Side-chain changes at a nanobody interface with a DUF4258 domain-containing protein

The surface covered by the nanobody on its target, a DUF4258 domain-containing protein from Actinomycetes, combined strands rich in glycine and nonpolar residues, a neighboring helical region with charged side chains, and an acidic C-terminal tail. All structures and effects on binding were computational estimates, and none was tested experimentally.

Target sequence: MVLTYTYHARQRMRRRRVAEADVEHALRHHVERVTTPKDSIRYRGPGVNGGILKVWVVPDAGLTADKIIKSVAWDGVGDD

Starting nanobody sequence: QVQLQESGGGLVQPGGSLRLSCAASGFTFSSYQMNWVRQAPGEGREWVSSISAKGRYTYYADSVKGRFTIARDNVKNTLYLLMDSLKSDDTAVYYCARRKNAGGNSMEAYDSWGQGTQVTVSS

Structure prediction before any mutation:
Amino acid sequence: MVLTYTYHARQRMRRRRVAEADVEHALRHHVERVTTPKDSIRYRGPGVNGGILKVWVVPDAGLTADKIIKSVAWDGVGDD
Amino acid sequence: QVQLQESGGGLVQPGGSLRLSCAASGFTFSSYQMNWVRQAPGEGREWVSSISAKGRYTYYADSVKGRFTIARDNVKNTLYLLMDSLKSDDTAVYYCARRKNAGGNSMEAYDSWGQGTQVTVSS
């Protein structure tokens, strides 16, 4: 699985202390995958040390495991 | 004061089962995702499992997936870990931990810890 990170995603990762390993882990072990109103796919899964991470990716055609990461955020109170 | 207290640890043979409990008080338990983290002798702390505030989502480390089940009872303010098919690598102190919102990717994101309960798996 090859991940490409946009400039925006990189900025979010720095501010929110998200490592590439957390994104990879969350995508591999995701428990939620939904289409968002802003033309993206949101995954929800665990980071390496157990934080719950939301990952937004560019919609794909289902042809590859490779993904372009648009944004990341740790899950907050009330998200379920 | 936030308090977390684990119980249910013990000595078991390989292949055995245990159920851990964590009694929570001093905060609105149903508003927080809750977590199990373990630490083997001489090792760093290792995340084991998490459950969302309402229990809708459960998450497992690869090393325990399919063998462990996390659950919560928001009426009794209690977190559980059901451990099946235990093996020697599961020997550790198991901690109940609360994770602060947006806490980052380190163990420092856990802002409250229980005292831990020992699980020992030996033949």

Residues were numbered sequentially along each chain, not by an antibody scheme, and belong to the binder unless marked as the target's. Each trial was built on and compared with the best design so far, termed the reference, which was replaced only where stated.

Trial 1 combined Ser52→Phe + Tyr59→Leu + Gly104→Val. In CDR2, Ser52 had hydrogen-bonded to target Asp80, and Tyr59 had covered target Val31, Gly45, Pro46 and Ile52; Gly104 in CDR3 had grazed target Arg16, Arg17 and Trp74. Association was predicted to be disfavored relative to the reference. Phe52 packed more widely but lacked the hydrogen bond, Leu59 missed target Gly45, and Tyr57 lost its bond to target Glu32. Added packing and new backbone bonds to the tail apparently did not compensate.

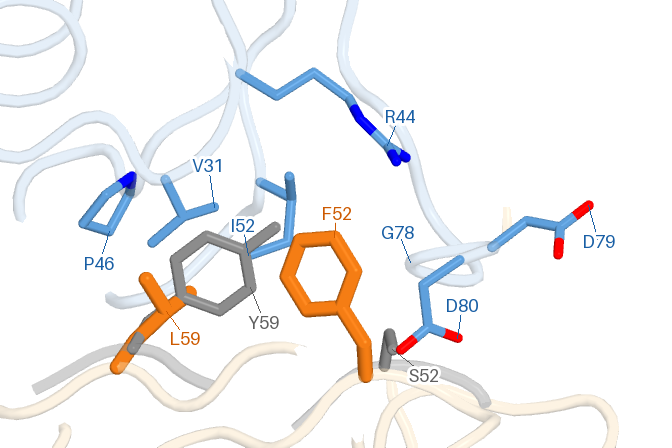
Tyr59→Leu + Ser52→Phe near target Val31, Pro46, Ile52 and Asp80, with old side chains gray, new ones orange and target residues blue. The close-ups each come from a single predicted structure, whose polar contacts are dashed; only those that persist from model to model count as bonds in the text.

Trial 2 introduced Ala53→Arg + Lys54→His + Asn101→Trp. In CDR2, Ala53 had brushed target Asp80 and the Lys54 backbone had bonded to it, while Asn101 in CDR3 had rested on target Gly76. With these changes, the complex was expected to be less stable. No reliable binding geometry emerged, possibly because bulkier residues crowded the tail.

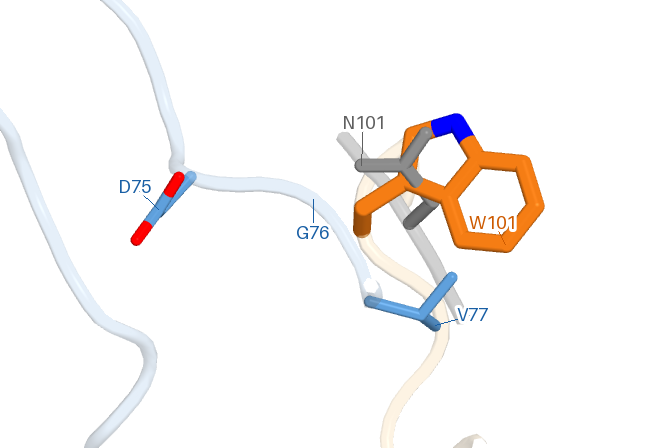
Asn101→Trp beside target Asp75, Gly76 and Val77.

Trial 3 made Ala53→Lys + Arg99→Gln, replacing the alanine near target Asp80 and a CDR3 arginine lying against target Gly51. The pair was computed to be strongly unfavorable for binding. The binder could not be placed with confidence, and neither change could be singled out.

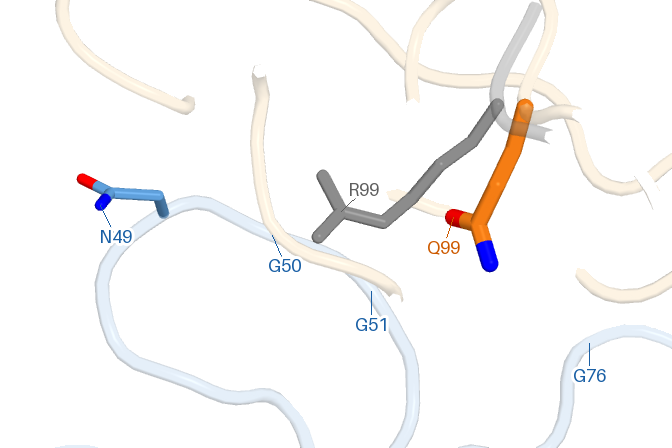
Arg99→Gln beside target Asn49, Gly50, Gly51 and Gly76.

Trial 4 tested Asn105→Thr + Met107→Ser in CDR3. Asn105 had hydrogen-bonded to target Asp22, made backbone bonds to target Arg17 and Asn49, and touched target Trp74; Met107 had leaned on target Asn49. Predicted affinity was lower than that of the reference. The new contacts were uncertain, but the shorter side chains may have failed to reach these partners.

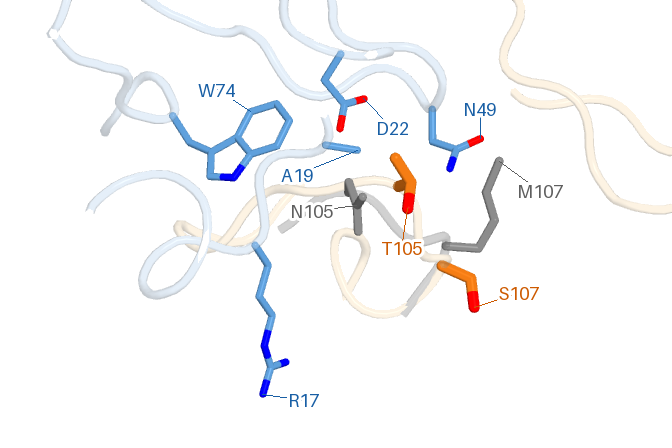
Asn105→Thr + Met107→Ser, overlaid on the reference pose, near target Arg17, Asp22 and Asn49.

Trial 5 paired Ser50→Gln + Asn105→Gln, altering a CDR2 serine that skimmed target Gly50 and Ile52 and the asparagine bonded to target Asp22. The predictions pointed to a large loss for binding. No dependable pose was found; glutamine may have been too long at either site.

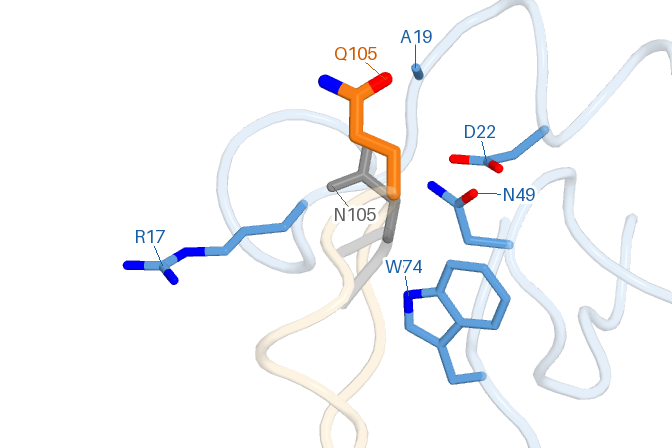
Asn105→Gln beside target Arg17, Asp22, Asn49 and Trp74.

Trial 6 made Ser31→Tyr in CDR1, where serine had only grazed target Val77. Modeled association was on par with the reference. The ring settled against that valine, a contact that seemingly added little by itself, and the change was not retained.

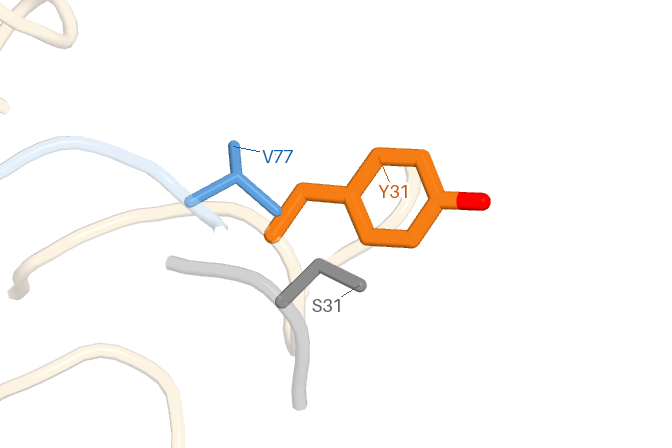
Ser31→Tyr beside target Val77.

Trial 7 introduced Arg56→Lys + Arg99→Lys. Arg56 in CDR2 had lain against target Asp80, and Arg99 against target Gly51. The resulting complex was predicted to be less stable. Both contacts persisted, the Lys56 backbone bonded to target Asp80, and Gln33 bonded to the backbone of target Ile52, so the contacts did not explain the decline.

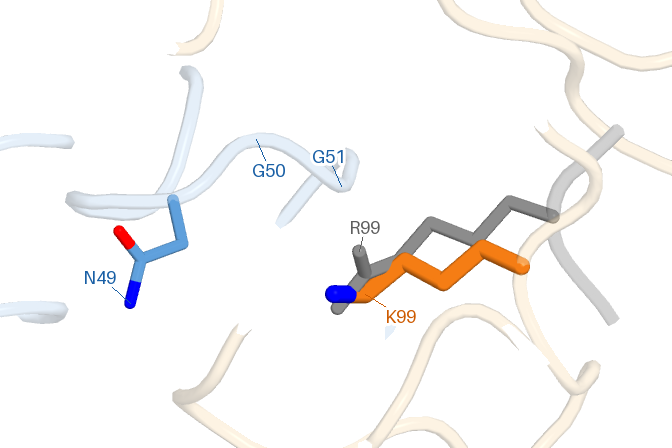
Arg99→Lys beside target Asn49, Gly50 and Gly51.

Trial 8 combined Ala53→Lys + Ala102→Ile + Met107→Gln. Ala53 had bordered target Asp80 and Met107 had touched target Asn49, whereas Ala102 in CDR3 had no consistent partner. The set was computed to be unfavorable for binding. Its pose was unresolved, but as in trials 2 and 3, a positive charge beside the acidic tail brought no evident benefit.

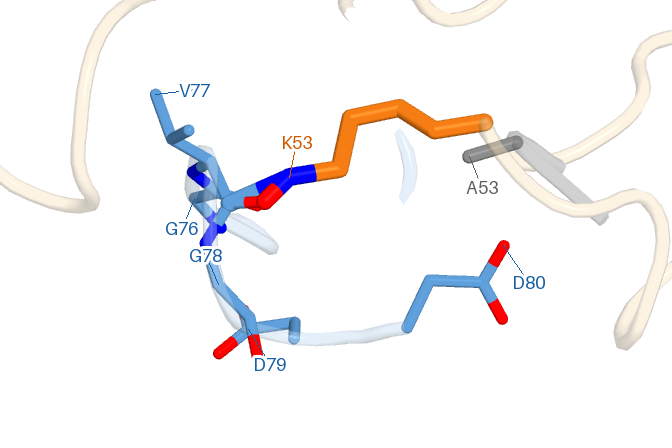
Ala53→Lys beside target Gly76 through Asp80.

Trial 9 tested Ser52→Asp + Tyr57→Gly + Gly104→Leu. Ser52 had bonded to target Asp80, and Gly104 had skirted target Arg17. Tyr57 in CDR2 had spanned target Val31, Glu32, Arg44 and Asp80, hydrogen-bonding to the glutamate. Predicted affinity was far lower. No trustworthy structure resulted, although charge repulsion from target Asp80 and removal of the ring were both plausible causes.

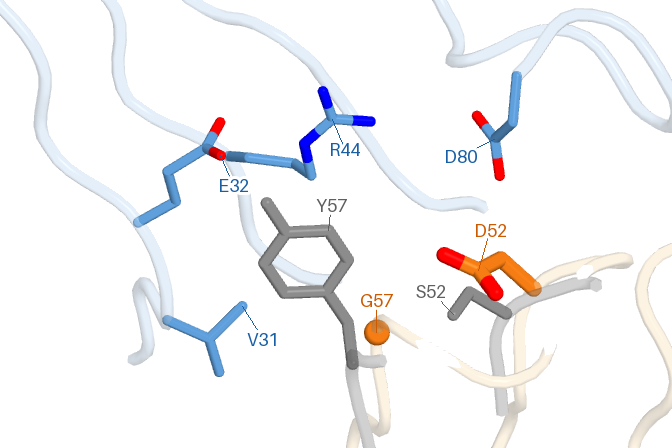
Tyr57→Gly + Ser52→Asp near target Val31, Glu32, Arg44 and Asp80.

Trial 10 made Asn105→His at the position linking target Arg17, Asp22, Asn49 and Trp74. This amounted to a predicted gain for binding, and the variant became the reference. Histidine preserved the hydrogen bonds and packed against target Ala19 and Asp22 instead of Trp74, while Arg56 left target Asp80. The imidazole probably helped by supplying a flat packing surface that could still donate a hydrogen bond.

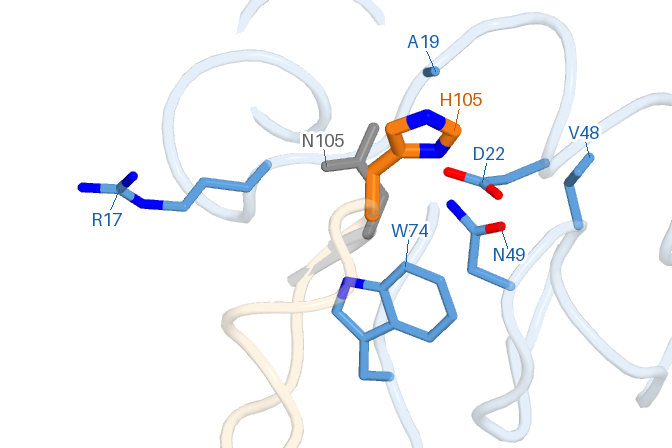
Asn105→His among target Arg17, Ala19, Asp22, Asn49 and Trp74.

Trial 11 introduced Gly104→Tyr + His105→Leu, replacing the glycine near target Arg17 and the histidine bonded to target Asp22. Association was predicted to be strongly disfavored. Tyr104 met target Arg17, but Leu105 kept only the backbone bond to target Asn49. A nonpolar side chain was presumably a poor partner for the aspartate.

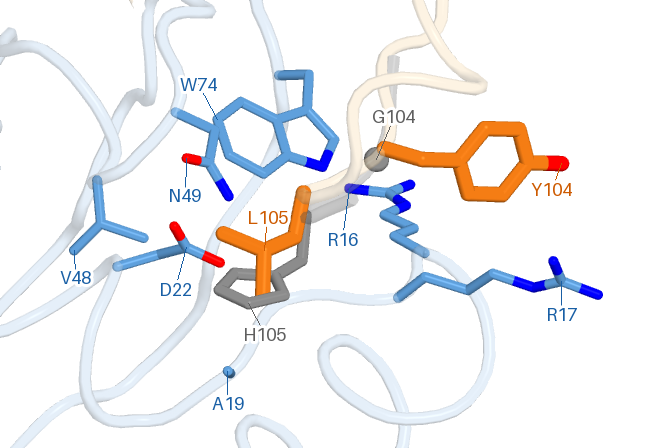
His105→Leu + Gly104→Tyr near target Arg16, Arg17, Asp22 and Asn49.

Trial 12 made Gly103→Tyr in CDR3, where glycine had lightly touched target Trp74. The complex was expected to be less stable. Tyr103 hydrogen-bonded to target Arg17, and Arg99 and Asn101 gained contacts. These additions left the result unexplained, though the loop may have needed glycine's conformational freedom.

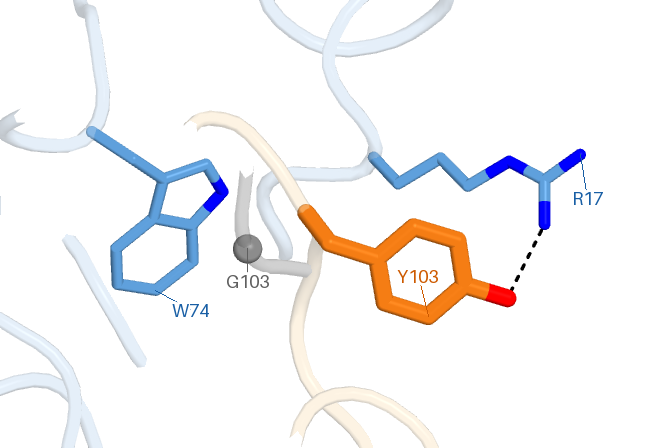
Gly103→Tyr beside target Arg17 and Trp74.

Trial 13 paired Ser50→Ile + Tyr59→Gln. Ser50 had brushed target Gly50 and Gly51, and Tyr59 had covered the patch around target Pro46. The pair was computed to be highly unfavorable for binding. The geometry remained uncertain; crowding at position 50 or loss of aromatic packing could have contributed.

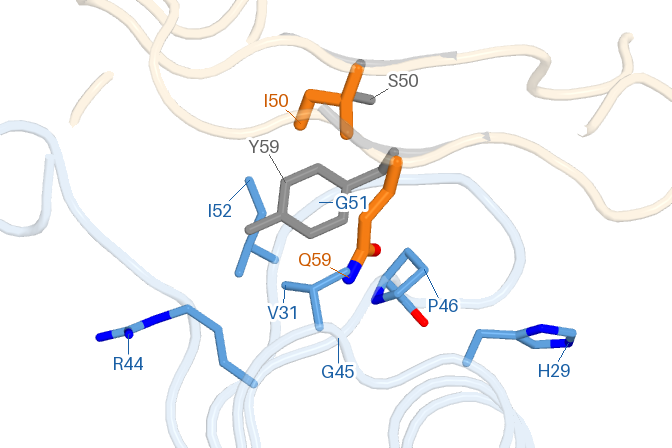
Tyr59→Gln + Ser50→Ile, overlaid on the reference pose, near target Val31, Pro46, Gly51 and Ile52.

Trial 14 tested His105→Gln alone, at the residue engaging target Arg17, Ala19, Asp22 and Asn49. Predicted affinity fell far below that of the reference. Glutamine merely grazed target Arg17, although Arg56 regained target Asp80. Polarity alone thus seemed insufficient: asparagine and histidine probably presented their donors at a distance that the more flexible glutamine did not match.

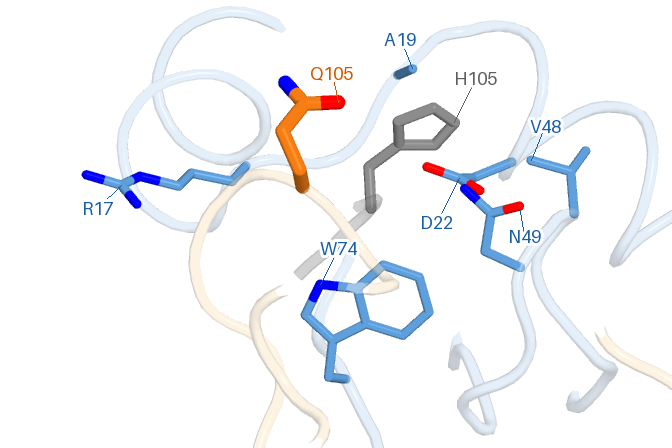
His105→Gln among target Arg17, Ala19, Asp22 and Asn49.

Trial 15 combined Ser31→Tyr + Gln33→Phe + Ser52→Thr. In CDR1, Ser31 had skimmed target Val77 and Gln33 had rested on target Ile52; Ser52 had bonded to target Asp80. The models indicated a gain for binding, and all three changes entered the reference. Phe33 covered target Ile52, Asp75, Gly76 and Val77, and Tyr31 lay on target Val77 and Gly78. Their backbones paired with target Gly76 and Gly78, respectively, while Thr52 preserved the bond to target Asp80 and Arg56 regained that residue. The rings may have held the tail in place. Since Ser31→Tyr alone had been neutral, the gain probably required at least one of its companions.

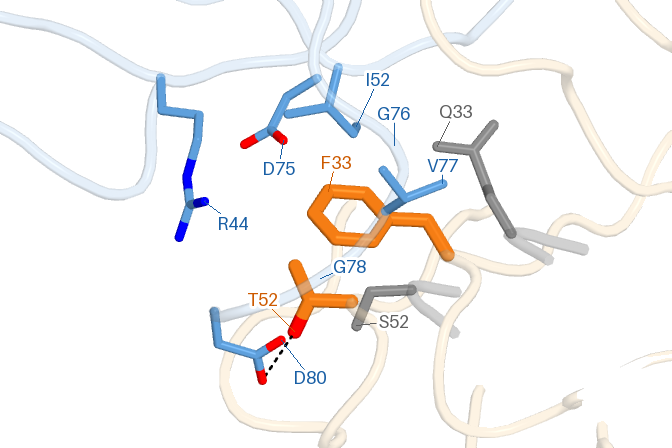
Gln33→Phe + Ser52→Thr near target Ile52, Asp75, Gly76, Val77 and Asp80.

Trial 16 introduced Arg56→Ser + Thr58→Lys in CDR2. Arg56 had met target Asp80 through packing and a backbone bond, and Thr58 had scarcely reached target Val31. Modeled association was favored, making this variant the reference. Ser56 added a side-chain hydrogen bond to target Asp80, while Lys58 remained peripheral. Tyr59 gained a bond to target Arg44 and Ser50 packed against target Ile52, but Gly103 lost a backbone bond to target Arg17. The small hydroxyl plausibly suited the aspartate, although neither change was tested alone.

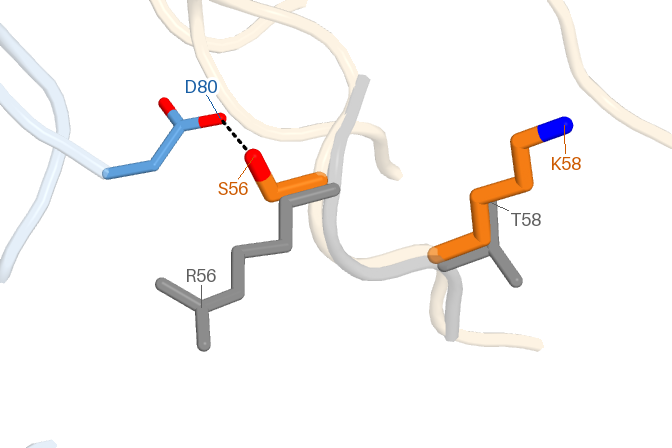
Arg56→Ser + Thr58→Lys with target Asp80.

Trial 17 made Phe33→Tyr, adding a hydroxyl to the ring that covered target Ile52 and Asp75 through Val77. The complex was predicted to be less stable. Tyr33 hydrogen-bonded to target Asp75 but lost target Gly76 and Val77, including the backbone pairing, and Ser50, Ala53 and Tyr57 also lost contacts. Accommodating the hydroxyl may have displaced the tail.

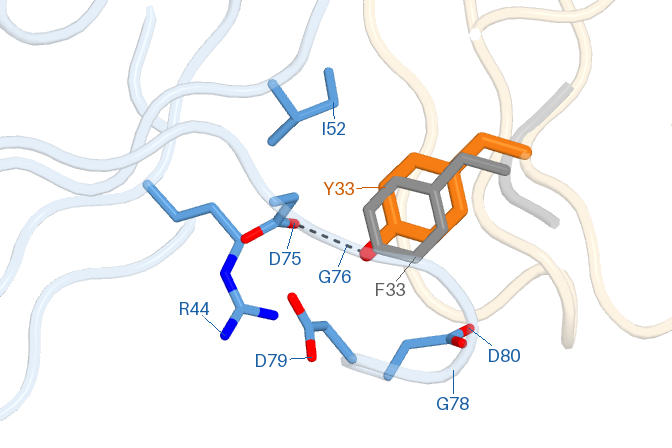
Phe33→Tyr beside target Ile52, Asp75 and Gly76.

Trial 18 tested Tyr57→Asp + Arg99→His. Tyr57 had engaged target Val31, Glu32 and Arg44, and Arg99 had lain on target Gly51. The pair was computed to be strongly unfavorable for binding. No reliable arrangement emerged; a carboxylate replacing the ring beside target Glu32, or shorter reach at position 99, could have been responsible.

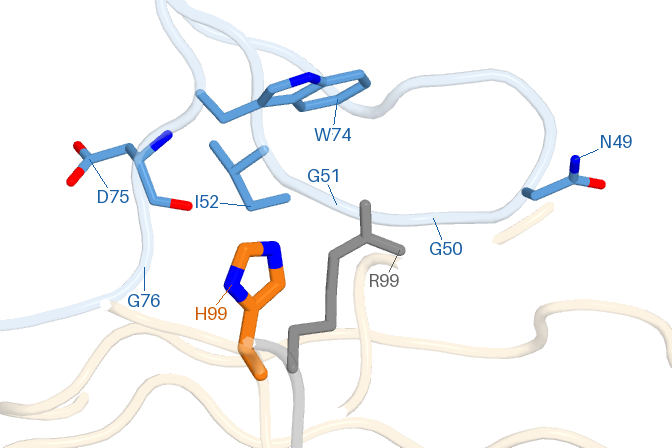
Arg99→His, overlaid on the reference pose, near target Asn49, Gly51 and Trp74.

The best design was that of trial 16, carrying Ser31→Tyr + Gln33→Phe + Ser52→Thr + Arg56→Ser + Thr58→Lys + Asn105→His. It was predicted to bind far better than the starting nanobody, and its interface was modeled with confidence.

Final nanobody sequence: QVQLQESGGGLVQPGGSLRLSCAASGFTFSYYFMNWVRQAPGEGREWVSSITAKGSYKYYADSVKGRFTIARDNVKNTLYLLMDSLKSDDTAVYYCARRKNAGGHSMEAYDSWGQGTQVTVSS

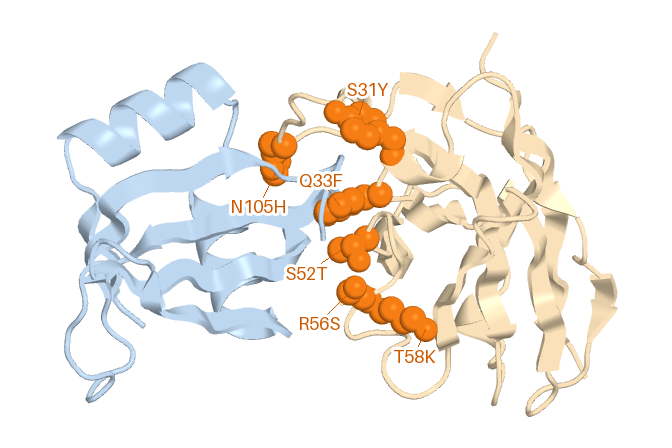
The final complex, with the target pale blue, the binder pale orange and side chains differing from the start as orange spheres.

Overall, the predictions favored a binder that held the tail, strands and helical region together. At the tail, they favored Phe33 accompanied by Tyr31, with small hydroxyl residues at 52 and 56 and the backbone of residues 53 to 56 bonding to target Asp80. Across the strands, the aromatic Tyr57, Tyr59 and framework Trp47 supplied packing, with Arg99 on target Gly51 and Met107 and Tyr110 at target Asn49. Beside target Asp22, histidine was preferred at 105, ahead of asparagine and well ahead of glutamine. Single changes also argued against tyrosine at 33 or 103. Combined changes argued, less directly, against leucine or threonine at 105, phenylalanine or aspartate at 52, bulk at 50, 53 or 104, and replacement of Tyr57, Tyr59 or Arg99. Added contacts tended to improve predicted binding only when the main existing hydrogen bonds survived.